The surface that this nanobody covers is mostly helical, with hydrophobic side chains lying among lysines and arginines. It belongs to a ribosomal protein eL8/eL30/eS12/Gadd45 domain-containing protein from Oscillospiraceae.

Target sequence: MPVNKILSMLGLCRRAGRIQLGHDPVLESVRSGKARLVLLARDLSAHTAGGIQYAAQQMGIPVCVLSCTMEEMGAALGKYAGAAAVEDTGFANKLKTLCTDR

Starting nanobody: QLQLVESGGGLVQAGGSLRLSCTASGFLDIMGWFRQGPGKEREFVASILVDDDTIYYADSVKGRFTISRDNAKNTLYLQMNSLKSEDTAVYYCATMGAKRTPGGILKLVFYWGKGTRVTVSS

Predicted complex (target, then binder):
């Protein structure tokens, strides 16, 4: 998983206005059907991660657990967050490819 | 310190075309164009990924603008066709990427050019 490229792409998503950051905004994006991909920091609490993963599963939205921490995700994105929802199909498709790259 | 220099801006009538260029000392993970219209915030226009040439456009320019690059010249281009008055803006070249700090934390870094003005008259 090329985490540096994933974080660069998430930064671009934010500059393009196609990302939601944080627990409540991500859940809203998932439940409203806007999310195309959910990304979670590796150190997000099991309780919080489980709630988001369950909501995403119910809506058929893929979830990627990143190899980076919430601190790294926040430093890259300019906002402390353990969860992100990408609301653009093109960005989401590229990010899905990067998440499964070995 | 990366330096990016845009050129090619000017005055053009609606329906016309312009080609912007950006010469850089180098590019990070992503090369892109942003713009800032009068009284507006800076907005995304187009981007290209350095390693695989994946391209993304803002919906407002899709089908009218084409981003491209020449790696040998460290140059990024924006071909703008079918220009509209709402395309009037200062256009900025940008590059961004993740860099690891001495503490091992990845941080996203942005470099911006000074911008080139595009005015579309009706």
């Amino acid at each position: 998983m090329p985490v540096n490229k994933i974080l660069s792409m998430l930064g671009l998503c934010r500059r393009a206005g196609r990302i939601q950051l944080g627990h409540d905004p991500v859940l809203e994006s998932v439940r409203s059907g806007k999310a195309r991909l959910v990304l979670l920091a590796r150190d997000l609490s099991a309780h919080t991660a489980g709630g988001i993963q369950y909501a995403a599963q119910q809506m058929g939205i893929p979830v990627c657990v990143l190899s980076c921490t919430m601190e790294e995700m926040g430093a890259a994105l300019g906002k402390y967050a353990g969860a992100a929802a990408v609301e653009d199909t093109g960005f989401a498709n590229k990010l899905k490819t990067l998440c499964t790259d070995r | 310190q990366l330096q990016l220099v845009e050129s090619g801006g000017g005055l053009v009538q609606a329906g016309g075309s312009l080609r912007l260029s950006c010469t850089a000392s180098g590019f990070l993970d992503i090369m892109g164009w942003f713009r800032q219209g009068p009284g507006k915030e800076r907005e995304f226009v187009a981007s290209i990924l350095v390693d695989d040439d994946t391209i993304y456009y803002a919906d407002s320019v899709k089908g009218r603008f084409t981003i491209s690059r020449d790696n040998a010249k460290n140059t990024l281009y924006l071909q703008m066709n079918s220009l509209k008055s709402e395309d009037t803006a200062v256009y900025y070249c940008a590059t961004m990427g993740a860099k690891r700090t001495p503490g091992g934390i990845l941080k996203l870094v942005f470099y911006w050019g000074k911008g080139t003005r595009v005015t579309v008259s009706s």

All structures and outcomes here come from computation, and none from experiment. Each candidate is compared with the parent sequence, the best design up to that point. Numbering runs sequentially along each chain, without an antibody scheme, and residues belong to the binder unless assigned to the target.

## Candidate 1

Met96→Ile + Ile105→Val + Phe110→Leu alters side chains that rest, respectively, on target Leu12, target Glu71 and Glu72, and target Arg15. The modelled interface improves, and this becomes the parent sequence. Ile96 and Leu110 keep the same partners, while Val105 only grazes target Ala75. The contacts do not explain the gain.

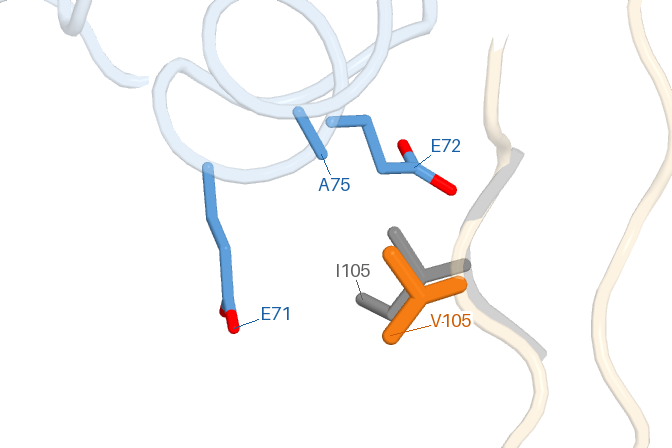
Ile105→Val beside target Glu71, Glu72 and Ala75, with the old side chain gray, the new one orange and the target's residues blue. In every panel, a dashed line is a polar contact in that particular model; the text follows the consensus of the predictions, so the two can differ.

## Candidate 2

In Ile55→Thr + Leu108→Val, the isoleucine has no lasting target contact, while the leucine lies against target Gly11 and Ala76. The candidate scores above the parent sequence, and both mutations are kept. Thr55 stays out of contact, but Val108 meets target Leu7 and Ala76, forming a backbone-to-backbone hydrogen bond with the latter. A shorter, β-branched side chain may let the main chains approach, outweighing a lost salt bridge between Arg100 and target Glu72.

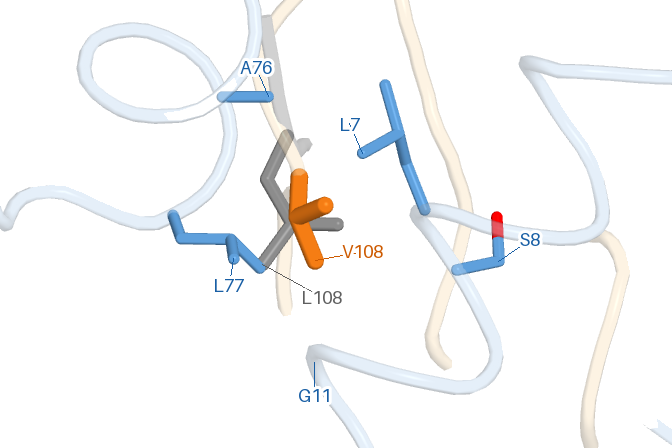
Leu108→Val among target Leu7, Gly11 and Ala76.

## Candidate 3

Asp29→Thr + Asp51→Lys + Leu106→Ile involves three polar links. Asp29 hydrogen-bonds to target Ser8, Asp51 pairs with target Lys5, and Leu106 bonds through its backbone to target Ala76 while covering target Asn4 and Leu7. The candidate scores far below the parent sequence, and no reliable binding geometry emerges. Repulsion between Lys51 and target Lys5 is plausible, but cannot be separated from the other changes.

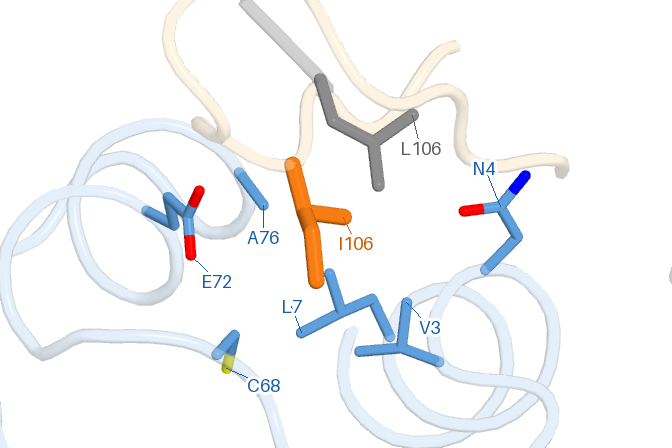
Leu106→Ile laid onto the parent's pose, near target Asn4, Leu7 and Ala76.

## Candidate 4

Leu110→Asp puts a carboxylate where a hydrocarbon touches target Arg15. This mutation is expected to enhance affinity and joins the parent sequence. Asp110 still lies against the arginine and adds a salt bridge to it, and Ile96 now reaches it too. Charge complementarity is the likely reason, since leucine can shield an arginine but cannot balance its charge.

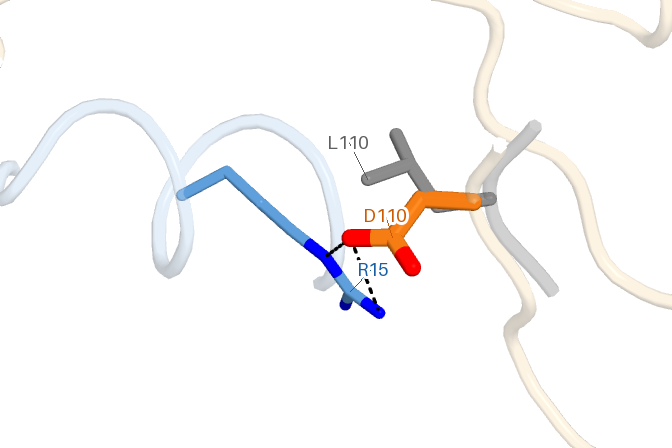
Leu110→Asp next to target Arg15.

## Candidate 5

Ala98→Pro + Asp110→Pro replaces the partner of target Arg15, along with an alanine that touches target Asn4 and hydrogen-bonds through its backbone to target Ser8. The modelled interface deteriorates. Both the hydrogen bond and the salt bridge vanish, and Leu106 leaves target Asn4 and Leu7. Proline has neither an amide hydrogen nor a charge, so either mutation could contribute.

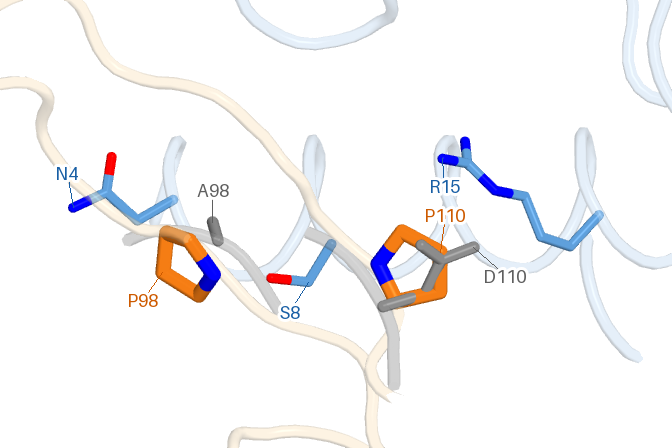
Ala98→Pro + Asp110→Pro with target Asn4, Ser8 and Arg15.

## Candidate 6

Ile30→Phe + Gly97→Arg enlarges two residues. The isoleucine spans target Ser8, Met9 and Leu12, and the glycine just brushes that serine. In silico, the candidate underperforms by a wide margin. Phe30 lacks the contact with target Met9, Arg97 gains no partner, and Asp29 releases target Ser8. Added bulk may disturb the fit more than new salt bridges elsewhere can repay.

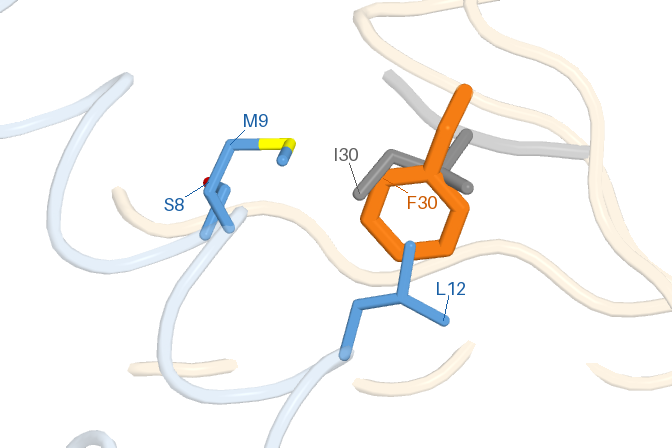
Ile30→Phe against target Ser8, Met9 and Leu12.

## Candidate 7

Tyr56→Gln removes a ring that lies on target Met9, Gly90 and Phe91. The result scores about level with the parent sequence, which is retained. Gln56 keeps the latter two contacts, and Thr54 gains a hydrogen bond to target Lys94, perhaps offsetting the lost packing. An aromatic ring appears dispensable here.

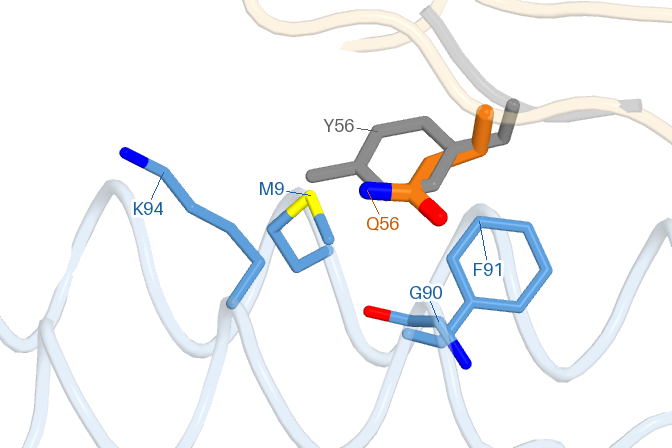
Tyr56→Gln near target Met9, Gly90, Phe91 and Lys94.

## Candidate 8

Asp110→Phe restores the starting residue in place of the acid paired with target Arg15. The change is expected to reduce affinity. Phe110 touches target Gly11 and Arg15 but forms no salt bridge, and Ile96 loses its hold on target Leu12 and Arg15. As in candidate 4, charge seems more valuable here than hydrophobic area.

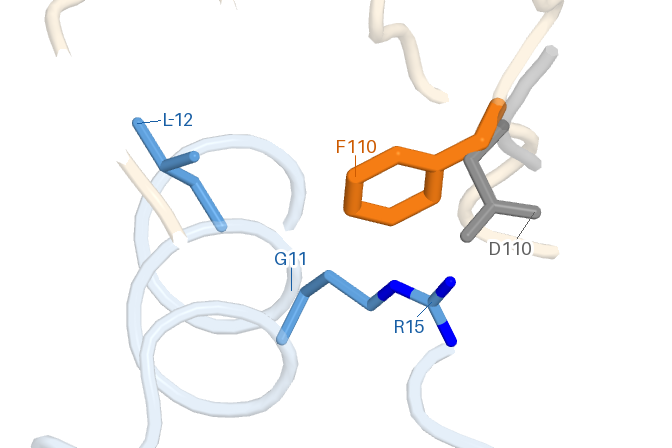
Asp110→Phe beside target Gly11, Leu12 and Arg15.

## Candidate 9

Asp51→Ala + Ile96→Tyr + Val108→Asp changes the acid facing target Lys5, the isoleucine on target Leu12 and Arg15, and the valine on target Leu7 and Ala76. This combination falls far below the parent sequence and cannot be placed on the target with confidence. Removing a salt bridge, crowding position 96 and putting a charge against nonpolar residues are all possible causes.

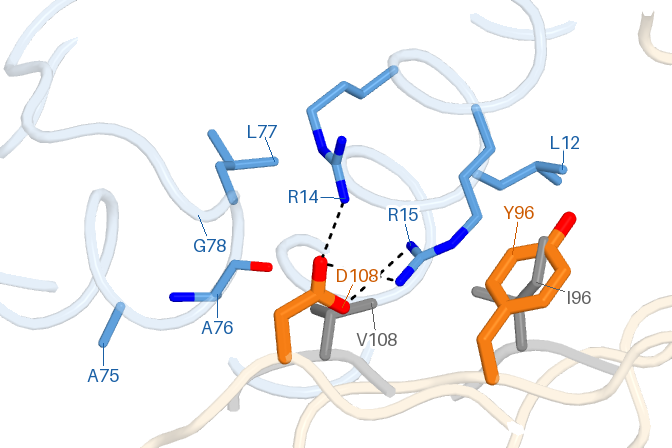
Val108→Asp + Ile96→Tyr with target Leu12, Arg15 and Ala76.

## Candidate 10

Asp29→His + Asp51→Glu + Val108→Leu revisits the acids bonded to target Ser8 and Lys5, and the valine on target Leu7 and Ala76. The modelled interface deteriorates sharply. Glu51 bridges to both target Lys5 and Lys94, but His29 touches the serine without a hydrogen bond, and Leu108 loses the backbone bond to target Ala76. The leucine's behavior agrees with candidate 2, although its share of the loss is uncertain.

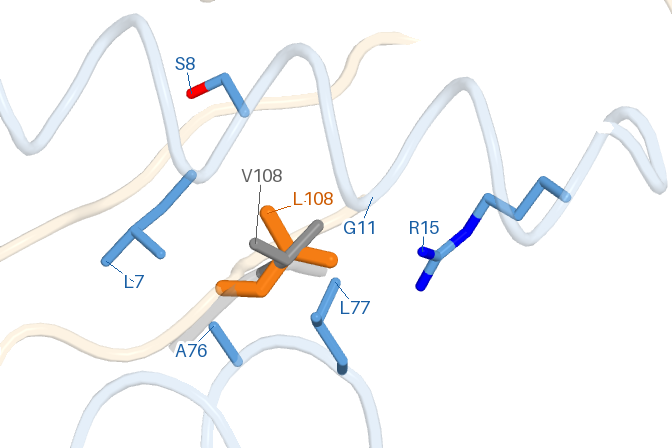
Val108→Leu among target Leu7, Gly11 and Ala76.

## Candidate 11

Ile30→Phe + Ile96→Phe + Leu106→Val replaces both isoleucines on target Leu12 and shortens the leucine on target Asn4 and Leu7. It underperforms heavily in silico. Both rings keep their predecessors' partners, while Val106 retains only the backbone bond to target Ala76, and Leu49 leaves target Met9. Two rings around one leucine may fit poorly even though the contacts persist.

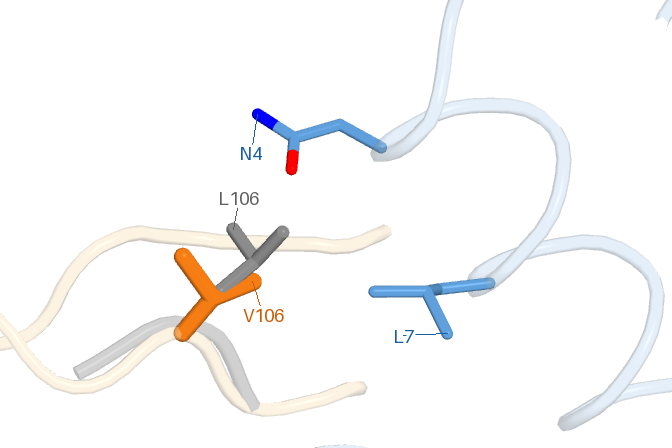
Leu106→Val beside target Asn4 and Leu7.

## Candidate 12

Leu106→Ala + Lys107→Ser trims the leucine on target Asn4 and Leu7, together with a lysine that skims target Ala75 and Ala76. Predicted affinity is essentially unchanged, and the parent sequence stands. Both new residues make only glancing contacts, and position 106 loses its backbone bond. These positions seem to contribute little, which points to the phenylalanines as the likelier problem in candidate 11.

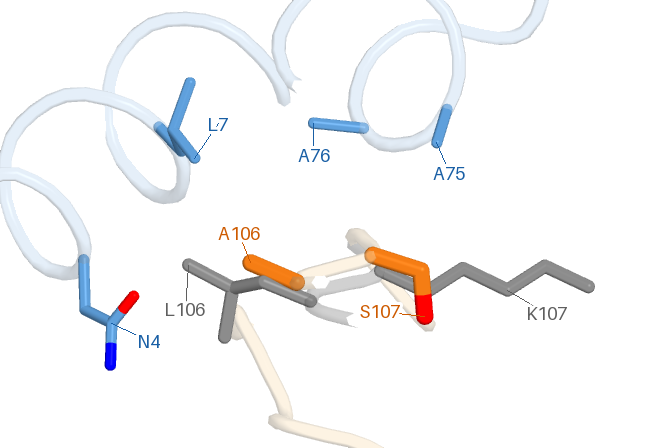
Leu106→Ala + Lys107→Ser near target Asn4, Leu7, Ala75 and Ala76.

## Candidate 13

Tyr56→Trp enlarges the ring on target Met9, Gly90 and Phe91. The candidate scores below the parent sequence. Trp56 keeps the methionine and phenylalanine contacts but loses the glycine. Tyrosine and glutamine both reach that glycine, so the broader indole may be unable to settle as closely against the helix.

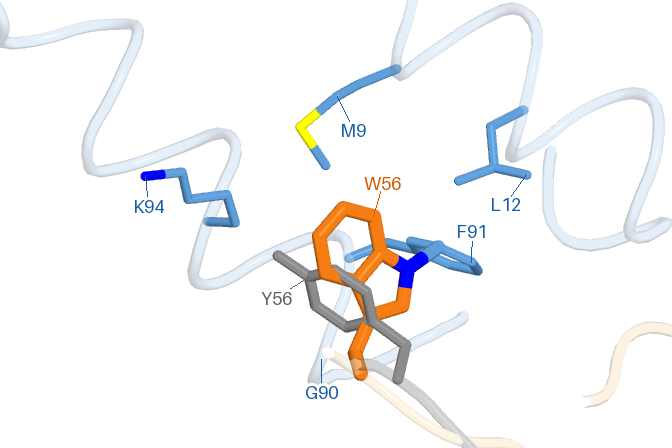
Tyr56→Trp with target Met9, Gly90 and Phe91.

## Candidate 14

Ile30→Met + Tyr56→Gly + Leu106→Trp alters two residues that share target Met9, plus the leucine on target Asn4 and Leu7. Together they are expected to reduce affinity. Met30 preserves the earlier contacts, Gly56 has no stable partner, and Trp106 keeps its packing without the backbone bond. Stripping the side chain from position 56 is a plausible cause, though it is not tested alone.

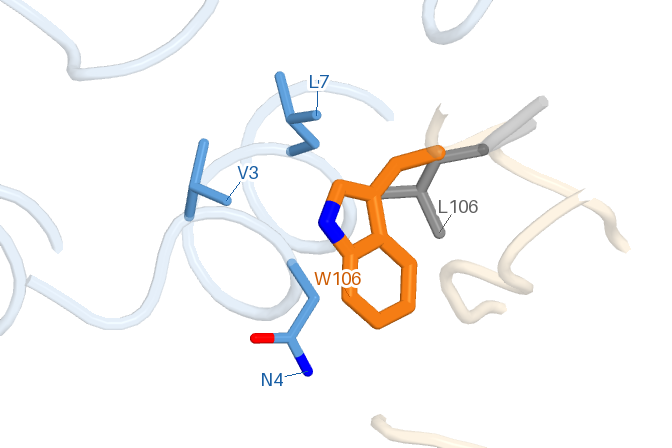
Leu106→Trp against target Val3, Asn4 and Leu7.

## Candidate 15

Val108→Met lengthens the side chain on target Leu7 and Ala76. With this one mutation, the modelled interface deteriorates greatly. Met108 trades target Leu7 for target Ser8 and Gly11, yet keeps the backbone bond to the alanine. That bond alone is therefore insufficient. Leucine also misses target Leu7 from this position, suggesting that valine's compact shape matters.

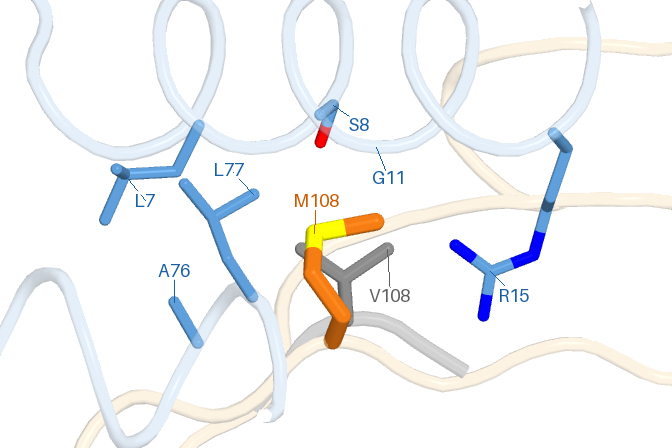
Val108→Met among target Leu7, Ser8, Gly11 and Ala76.

## Candidate 16

In Met31→Ala + Leu49→Met + Val109→Lys, only the leucine starts with firm contacts, on target Met9 and Lys94; the valine lightly touches target Arg15. The candidate underperforms in silico. Met49 loses the lysine, Tyr56 leaves target Met9, and neither Ala31 nor Lys109 engages the target. Looser packing may be responsible, as may a change in internal support at position 31.

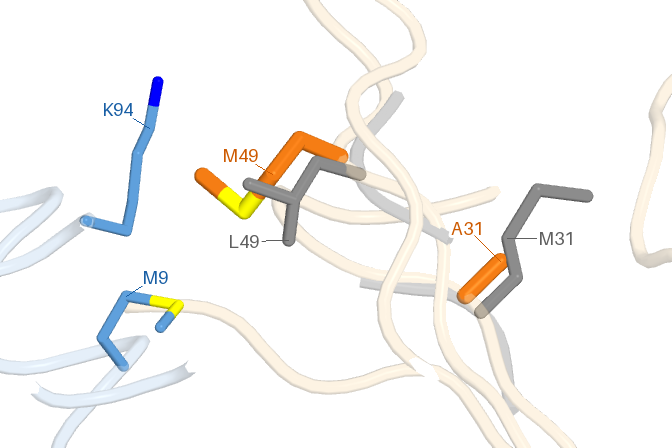
Leu49→Met + Met31→Ala with target Met9 and Lys94.

## Candidate 17

Ile96→Gly deletes the side chain resting on target Leu12 and Arg15. A large reduction in affinity is predicted. Gly96 scarcely reaches the target, the binder shifts, and Asp29, Phe34 and Phe44 each lose packing. Ile96 thus appears to seat the surrounding interface as well as making its own contacts.

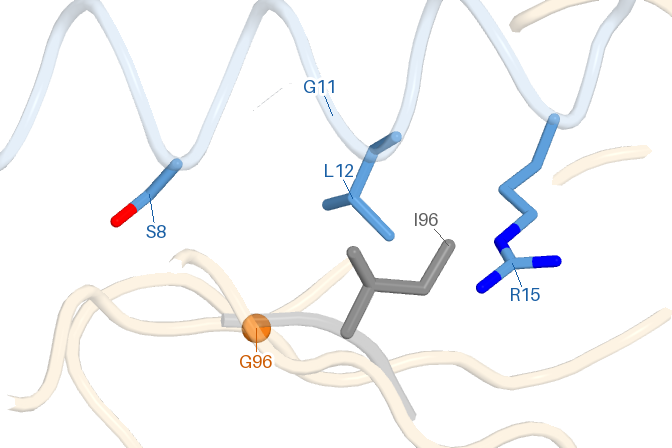
Ile96→Gly near target Ser8, Leu12 and Arg15.

## Candidate 18

Asp29→Leu + Lys107→Met replaces a hydrogen-bond partner of target Ser8 and the lysine at the edge of target Ala75 and Ala76. The candidate roughly matches the parent sequence and is not adopted. Leu29 leans on target Lys5, Met107 remains peripheral, and the Val108 backbone gains a hydrogen bond to target Arg15. The bond from Asp29 seems either minor or compensated.

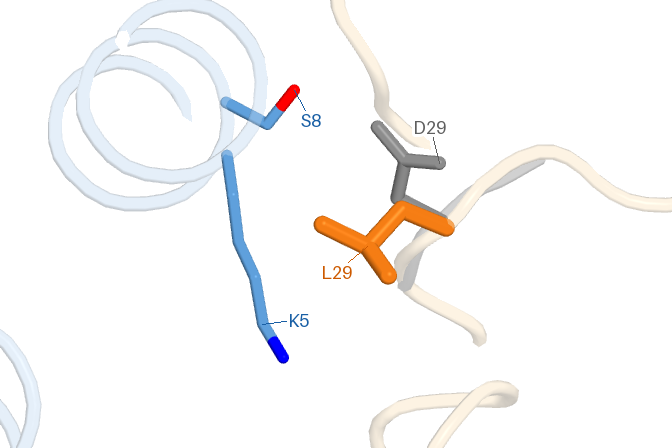
Asp29→Leu beside target Lys5 and Ser8.

## What the target asks of a binder

The best design is candidate 4, which carries Ile55→Thr + Met96→Ile + Ile105→Val + Leu108→Val + Phe110→Asp. It scores far above the starting nanobody, and its interface is predicted with confidence.

Final sequence: QLQLVESGGGLVQAGGSLRLSCTASGFLDIMGWFRQGPGKEREFVASILVDDDTTYYADSVKGRFTISRDNAKNTLYLQMNSLKSEDTAVYYCATIGAKRTPGGVLKVVDYWGKGTRVTVSS

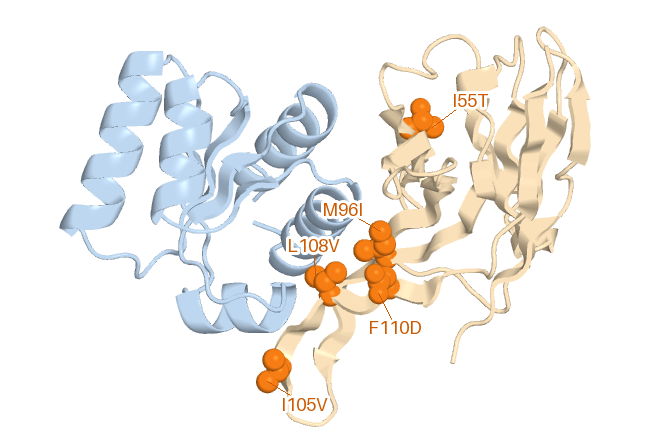
The final complex, with the target pale blue, the binder pale orange and the side chains that differ from the start as orange spheres.

Single mutations give the clearest guidance. The predictions favor an aliphatic side chain such as Ile96 on target Leu12 and Arg15, a compact Val108 against target Leu7 and Ala76, and an acidic Asp110 paired with target Arg15. Around these, the best model has Ile30 and Leu49 on target Met9, the Ala98 backbone bonded to target Ser8, and Asp51 and Asp52 paired with target Lys5 and Lys94, although their individual worth is untested. Position 56 accepts tyrosine or glutamine, and positions 29, 106 and 107 tolerate some change.

The predictions disfavor glycine at 96, longer side chains at 108, an uncharged residue at 110 and tryptophan at 56. Combined mutations also suggest caution with aromatic rings at 30 or 96, proline at 98, a charge at 108 and loss of the acid at 51.